Designing a nanobody against an Acetobacter transglutaminase-like protein

Our target is a transglutaminase-like domain-containing protein from Acetobacter, or possibly one domain of it: MQKHLIEMATTARSFLEPVWIEWHTARGGKLPAVPSQYTCGRSSLFVVKALSHVGITATWKTGVPRHSEDGPELGPIGFYANGQWQSHAWVEACGYIIDITADQFGAAPVIVVPTRDRRYAEGTEDAALPAFVANRTNAVEAIWPRWLTYCSHT

Our binder is a nanobody, which starts out like this: EVQLVESGGGLVQPGGSLTLSCAASGFTVSSYIMAWYRQAPGKKRELVAGITSGGIPSYMDSVKGRFTISRDNAKNSVYLQMNSLRAEDTAVYYCARIEAEGLDDVFRRKSWGQGTLVTVSS

The site takes in the target's helical residues Trp23, His24, Arg27 and Cys40 to Arg42, along with Tyr38, Trp60, Ser87 and a stretch from Asp126 to Phe132. The nanobody reaches most of these through its CDR3 loop, while CDR1, CDR2 and the framework meet that last stretch. We number each chain sequentially, without an antibody numbering scheme. All the structures and binding outcomes here are computed, not measured. Each mutant is built on the best design so far, the template, and compared with it.

1. We begin in CDR3 with D105L, which is predicted to weaken binding. The binder's Asp105 rests against the target's Phe132 and forms a salt bridge with its Arg136. Leucine cannot pair with that charge, which may be the cost, but the mutant's placement is too uncertain to tell. We keep aspartate.

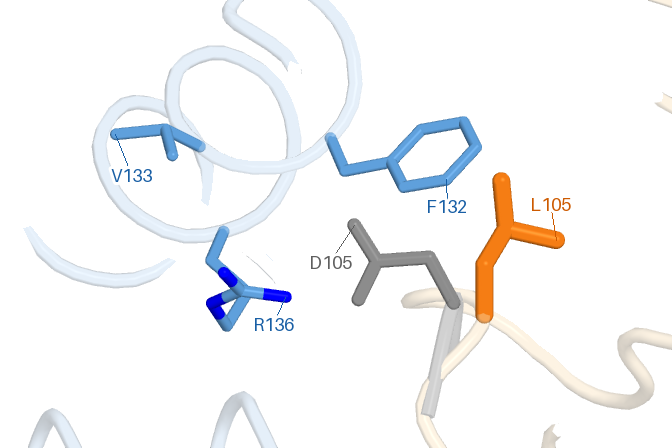
D105L is shown near the target's Phe132 and Arg136, with the old side chain gray, the new one orange and target residues blue. Only one of the repeated predictions is pictured each time, with dashes for its possible hydrogen bonds; the text follows the consensus of the predictions, so the two can differ.

2. L103Q underperforms in silico. Leu103 of CDR3 lies against the target's Trp23, His24, Arg27 and Arg42, where rings and long arginine stems offer a largely nonpolar surface. A polar amide probably suits that surface less well, although glutamine cannot be placed reliably. The template stands.

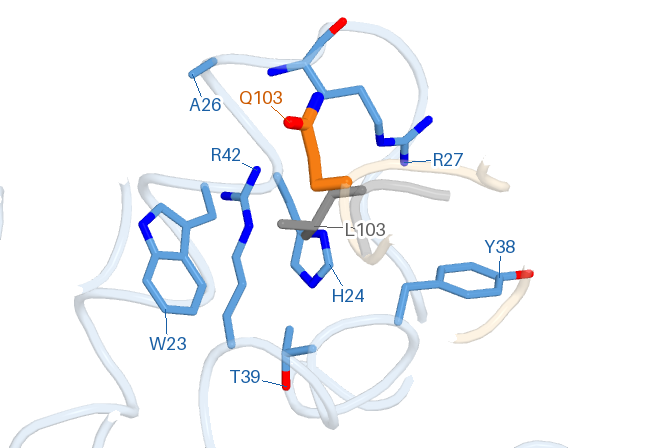
L103Q is shown among the target's Trp23, His24, Arg27 and Arg42.

3. E101L, also in CDR3, is computed to be favorable. Glu101 only grazes the target's Tyr38, and leucine grazes Tyr38 and Glu69, so the contacts explain little. Perhaps it helps to remove a negative charge near Glu69. This mutant becomes the template.

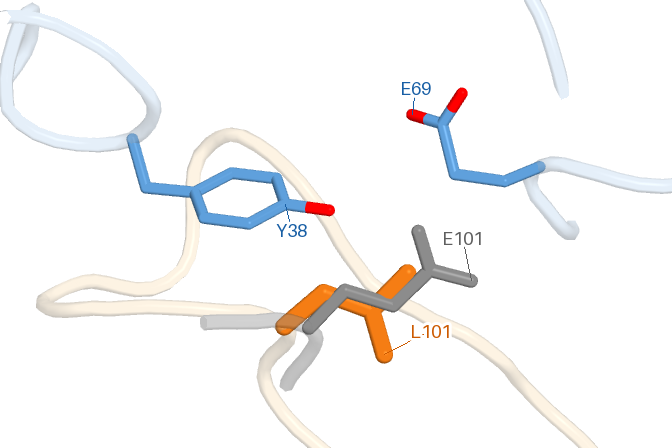
E101L appears beside the target's Tyr38 and Glu69.

4. With R108W, the nanobody is predicted to bind more weakly. In this template, CDR3's Arg108 only brushes the target's Val64, Glu69, Thr124 and Asp126, whereas tryptophan settles against Val64 and Asp126. Closer packing, then, need not help. A positive charge may suit these acidic neighbors better, and we keep it.

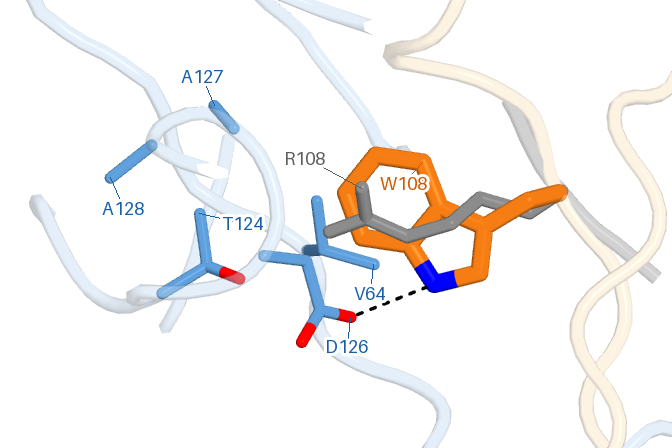
R108W is drawn with the target's Val64, Thr124 and Asp126.

5. L101G is computed to be unfavorable. Leu101 makes only glancing contact with the target's Tyr38 and Glu69, yet the glycine mutant has no dependable pose. Glycine is uncharged too, so the earlier gain may involve more than losing glutamate, or glycine may simply loosen the loop. Leucine stays.

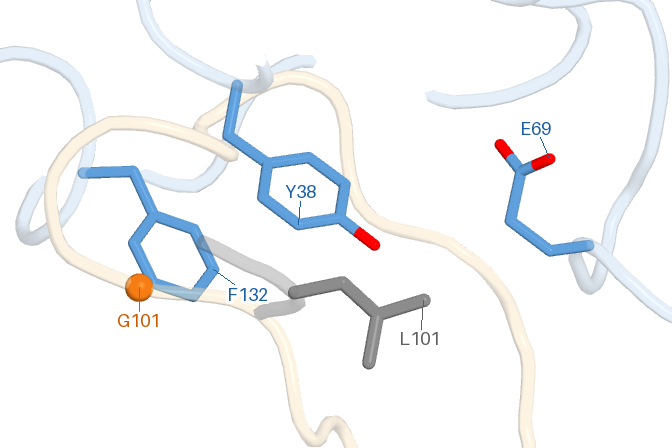
L101G is laid onto the earlier design's pose, near the target's Tyr38, Glu69 and Phe132.

6. The double mutant I33F/L103P outperforms the template in silico. In CDR1, Ile33 touches the target's Phe132, and the larger phenylalanine reaches Leu129 as well. Pro103 keeps leucine's contacts with the target's Trp23, His24 and Arg27 and its backbone hydrogen bond to Arg42, while adding packing against Tyr38 and Arg42. Its ring may also stiffen the loop. Elsewhere, the binder's Ser58 gains a hydrogen bond to the backbone of the target's Ala131, and the binder's Ile98 eases off Phe132. We cannot divide the credit, and both changes go forward.

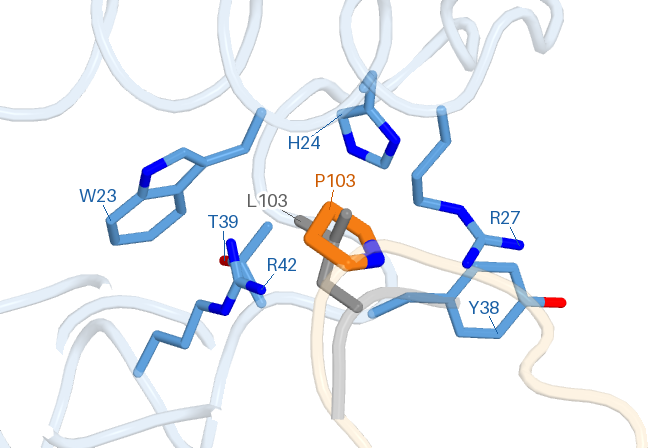
L103P is shown among the target's Trp23, His24, Arg27, Tyr38 and Arg42.

7. V106S is predicted to weaken binding greatly. Val106 of CDR3 nestles against the target's Cys40, Trp60, Ser87 and His88. Serine gives up that packing for a backbone hydrogen bond to Ser87, and the binder's Arg108 loses the salt bridge it makes in this template with the target's Asp126. The likely lesson is that this spot needs nonpolar bulk, so we retain valine.

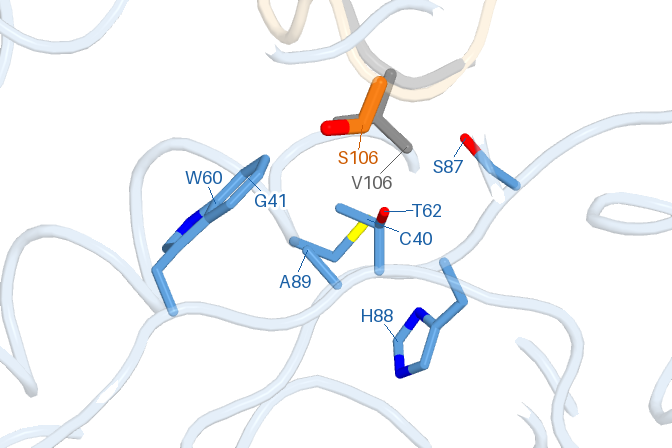
V106S appears with the target's Cys40, Trp60, Ser87 and His88.

8. Over in CDR2, S58T underperforms in silico. Ser58 lies against the target's Leu129 and hydrogen-bonds to the backbone of Ala131, while threonine merely skims Leu129, Pro130 and Ala131. The hydroxyl is still there, but the added methyl group may keep it from lining up. Serine remains.

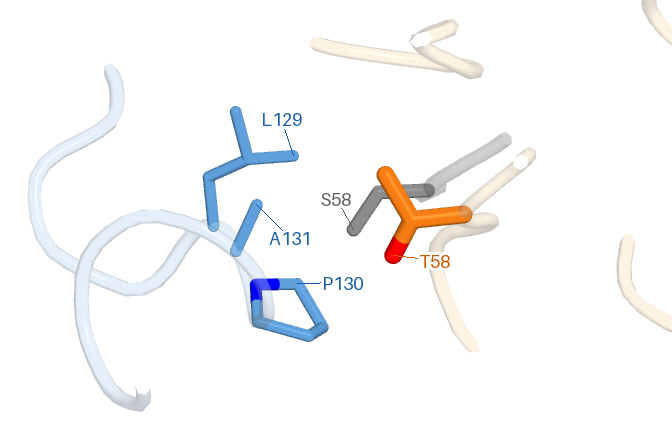
S58T is drawn beside the target's Leu129, Pro130 and Ala131.

9. S58R, at the same position, is computed to be unfavorable. Arginine leans on the target's Pro130, giving up serine's contact with Leu129 and its bond to Ala131. Both replacements lose that bond, which suggests that a small hydroxyl side chain fits best so close to the target's backbone. The template is unchanged.

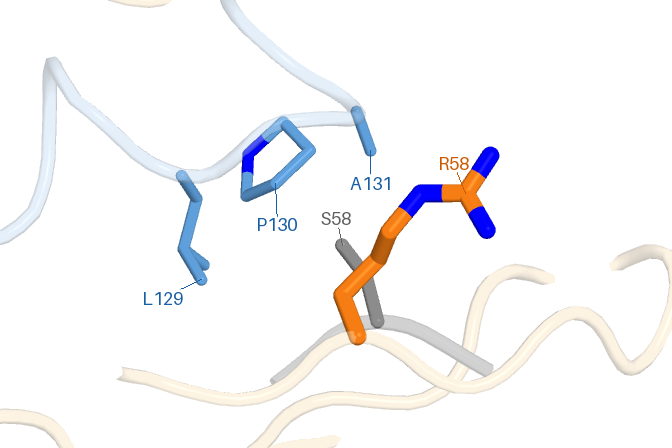
S58R is shown with the target's Leu129, Pro130 and Ala131.

10. Back in CDR3, A100R is predicted to strengthen binding. The backbone of Ala100 hydrogen-bonds to the target's Arg27. Arginine loses that bond and brings a positive charge close to the target's Arg42, which we would ordinarily expect to repel it. The contacts do not explain this gain, but Arg100 joins the template.

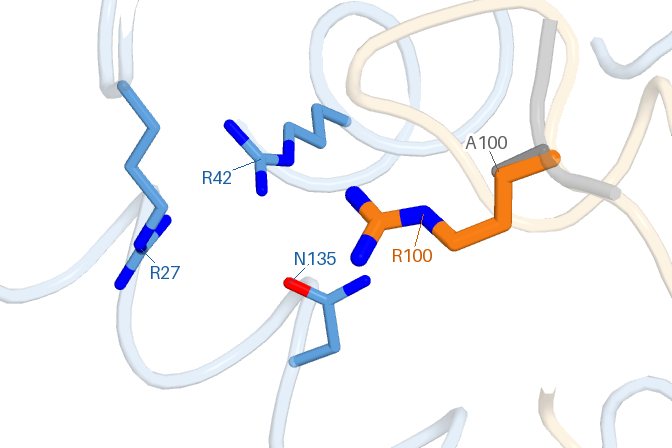
A100R appears near the target's Arg27, Arg42 and Asn135.

11. R108W, now on this newer template, is computed to be strongly unfavorable. Here Arg108 forms a salt bridge with the target's Asp126 and lies against Phe132. Tryptophan keeps only the Phe132 contact. Having a salt bridge to lose may be why the same change costs more this time. Arginine stays.

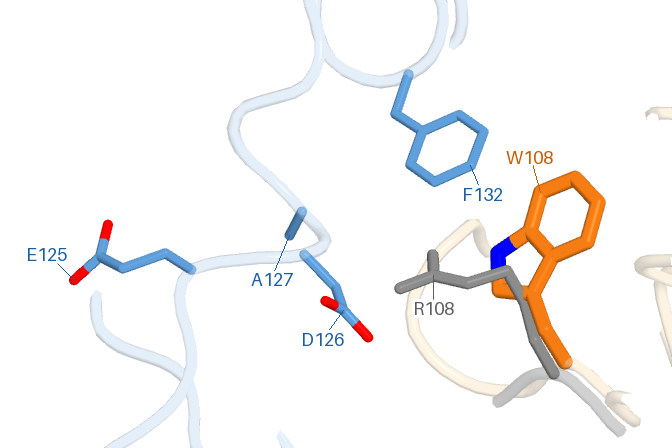
R108W is drawn with the target's Glu125, Asp126 and Phe132.

12. P103Y/D105W is predicted to bind far more weakly. Tyr103 packs against the target's Trp23, His24, Arg27 and Arg42 and hydrogen-bonds to His24, but lacks proline's Tyr38 contact and backbone bond to Arg42. Trp105 stays on the target's Phe132 and replaces aspartate's hydrogen bond to Asn135 with packing. The binder's Ser58 also loses its bond to Ala131. Two bulky rings may unsettle the fit, though we cannot blame either alone, and we keep neither.

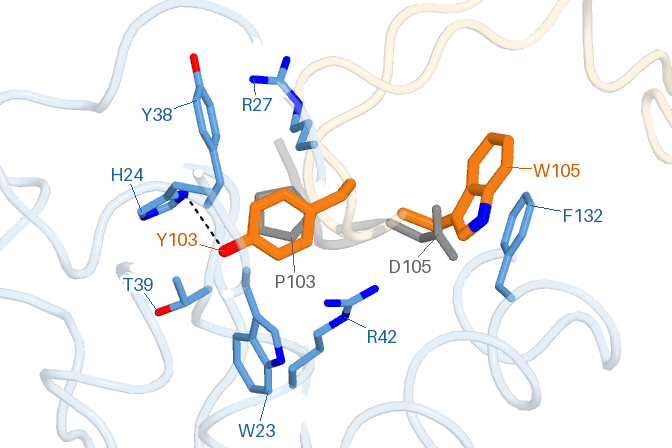
P103Y/D105W is shown with the target's Trp23, His24, Tyr38, Arg42 and Phe132.

13. I98L is predicted to bind more tightly. Ile98, near the start of CDR3, hardly reaches the target's Phe132, whereas leucine packs against it. The two side chains are the same size, so branching farther from the backbone probably gives the better fit. The gain comes even though the binder's Phe107 leaves the target's Gln104 and Arg108 loses its salt bridge to Asp126. We carry Leu98 forward.

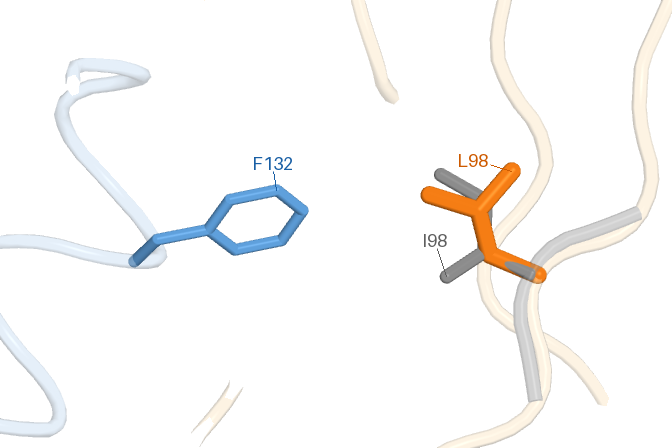
I98L appears beside the target's Phe132.

14. F33Y/Y59A underperforms by a wide margin in silico. Phe33 spans the target's Leu129 and Phe132, but tyrosine holds only Phe132. In CDR2, Tyr59 just brushes the target's Leu129 and Pro130, and alanine brushes only Pro130. Next door, Ser58 gains contact with Pro130 but loses its bond to Ala131. Either the new hydroxyl or the missing ring could be responsible, and both changes are dropped.

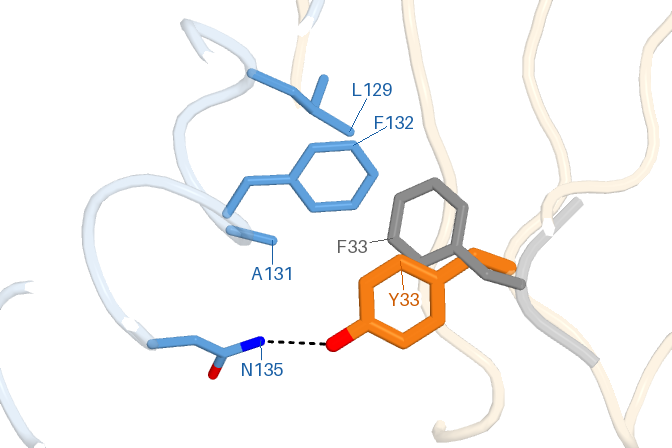
F33Y is drawn with the target's Leu129, Ala131, Phe132 and Asn135.

15. R100G is predicted to weaken binding sharply. Arg100 rests against the target's Arg27, despite the like charges of Arg27 and Arg42, while glycine makes no consistent contact. The binder shifts, and its framework residues Tyr37 and Arg45 let go of the target's Asp126 and His67, respectively. New backbone hydrogen bonds from CDR3 apparently do not compensate. Since arginine also does better than alanine, its long side chain may help seat the loop. We keep it.

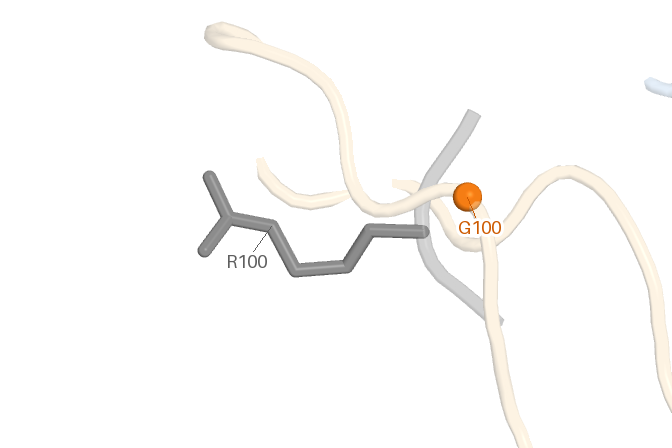
R100G is shown with the old binder laid onto the new pose and no target residue near enough to draw.

16. P103V is computed to be highly unfavorable. Pro103 contacts the target's Trp23, His24, Arg27, Tyr38 and Arg42, with a backbone bond to Arg42, whereas the valine mutant cannot be positioned with confidence. Valine is nonpolar, like leucine and proline, so shape or backbone preference probably matters here too. Proline remains.

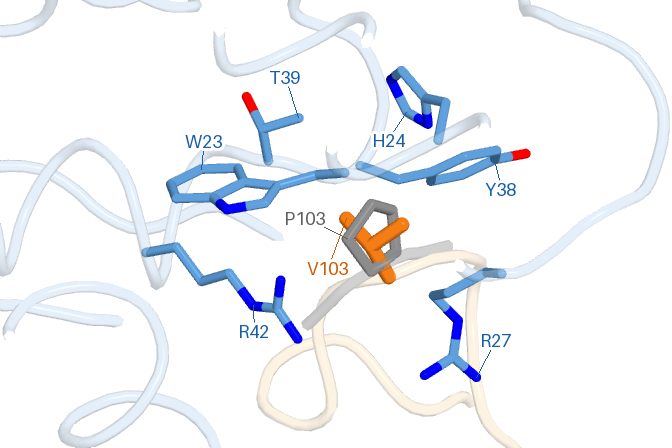
P103V appears among the target's Trp23, His24, Arg27, Tyr38 and Arg42.

17. With G102Q, the nanobody is predicted to bind much more weakly. The backbone of Gly102 hydrogen-bonds to the target's Arg27, while glutamine only grazes Tyr38. The binder moves, bringing its Thr52 onto the target's Ala131 and Phe132 and taking its Phe33 off Leu129. Glycine allows backbone angles that other residues resist, and CDR3 may need that freedom here. The template stands.

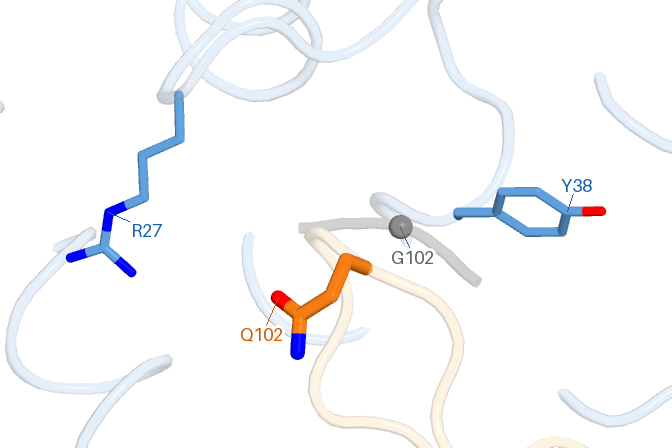
G102Q is drawn near the target's Arg27 and Tyr38.

Our best design is therefore mutant 13, which carries I33F/I98L/A100R/E101L/L103P. It far outperforms the starting nanobody in silico, and its interface is predicted with confidence.

Here is its sequence: EVQLVESGGGLVQPGGSLTLSCAASGFTVSSYFMAWYRQAPGKKRELVAGITSGGIPSYMDSVKGRFTISRDNAKNSVYLQMNSLRAEDTAVYYCARLERLGPDDVFRRKSWGQGTLVTVSS

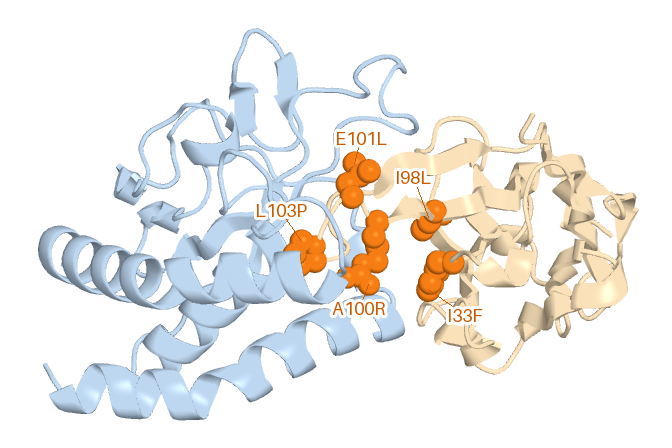
The whole final complex is shown with the target pale blue, the binder pale orange and the side chains that differ from the start as orange spheres.

So what does this target want from a binder? The predictions favor a closely fitted CDR3, with glycine at 102, a nonpolar valine at 106 against the target's Cys40 and Trp60, and proline at 103 against its Trp23 and His24, though proline's gain is seen only together with Phe33. They also favor arginine at 100 and leucine at 101, for reasons the contacts leave unclear. The binder's Asp104 hydrogen-bonds to the target's backbone from Cys40 to Arg42, and its Phe107 lies against Tyr38 and Ser87, but neither is tested by a change.

Around the target's Leu129 and Phe132, the predictions favor hydrophobic packing from the binder's Phe33 and Leu98, with a small serine at 58 to reach the backbone of Ala131. They prefer aspartate at 105 and arginine at 108 to the hydrophobic replacements tried, even though neither keeps a salt bridge in the final model. There, the target's Asp126 takes its hydrogen bond and salt bridge from the binder's Tyr37 and Lys110, both untested.

On the same computed evidence, we should avoid glycine at 100 or 101, glutamine at 102 or 103, valine at 103, serine at 106, tryptophan at 108 and larger side chains at 58. The pairs P103Y/D105W and F33Y/Y59A are disfavored as well. Overall, the predictions favor snug nonpolar packing that preserves the hydrogen bonds to and from the backbone.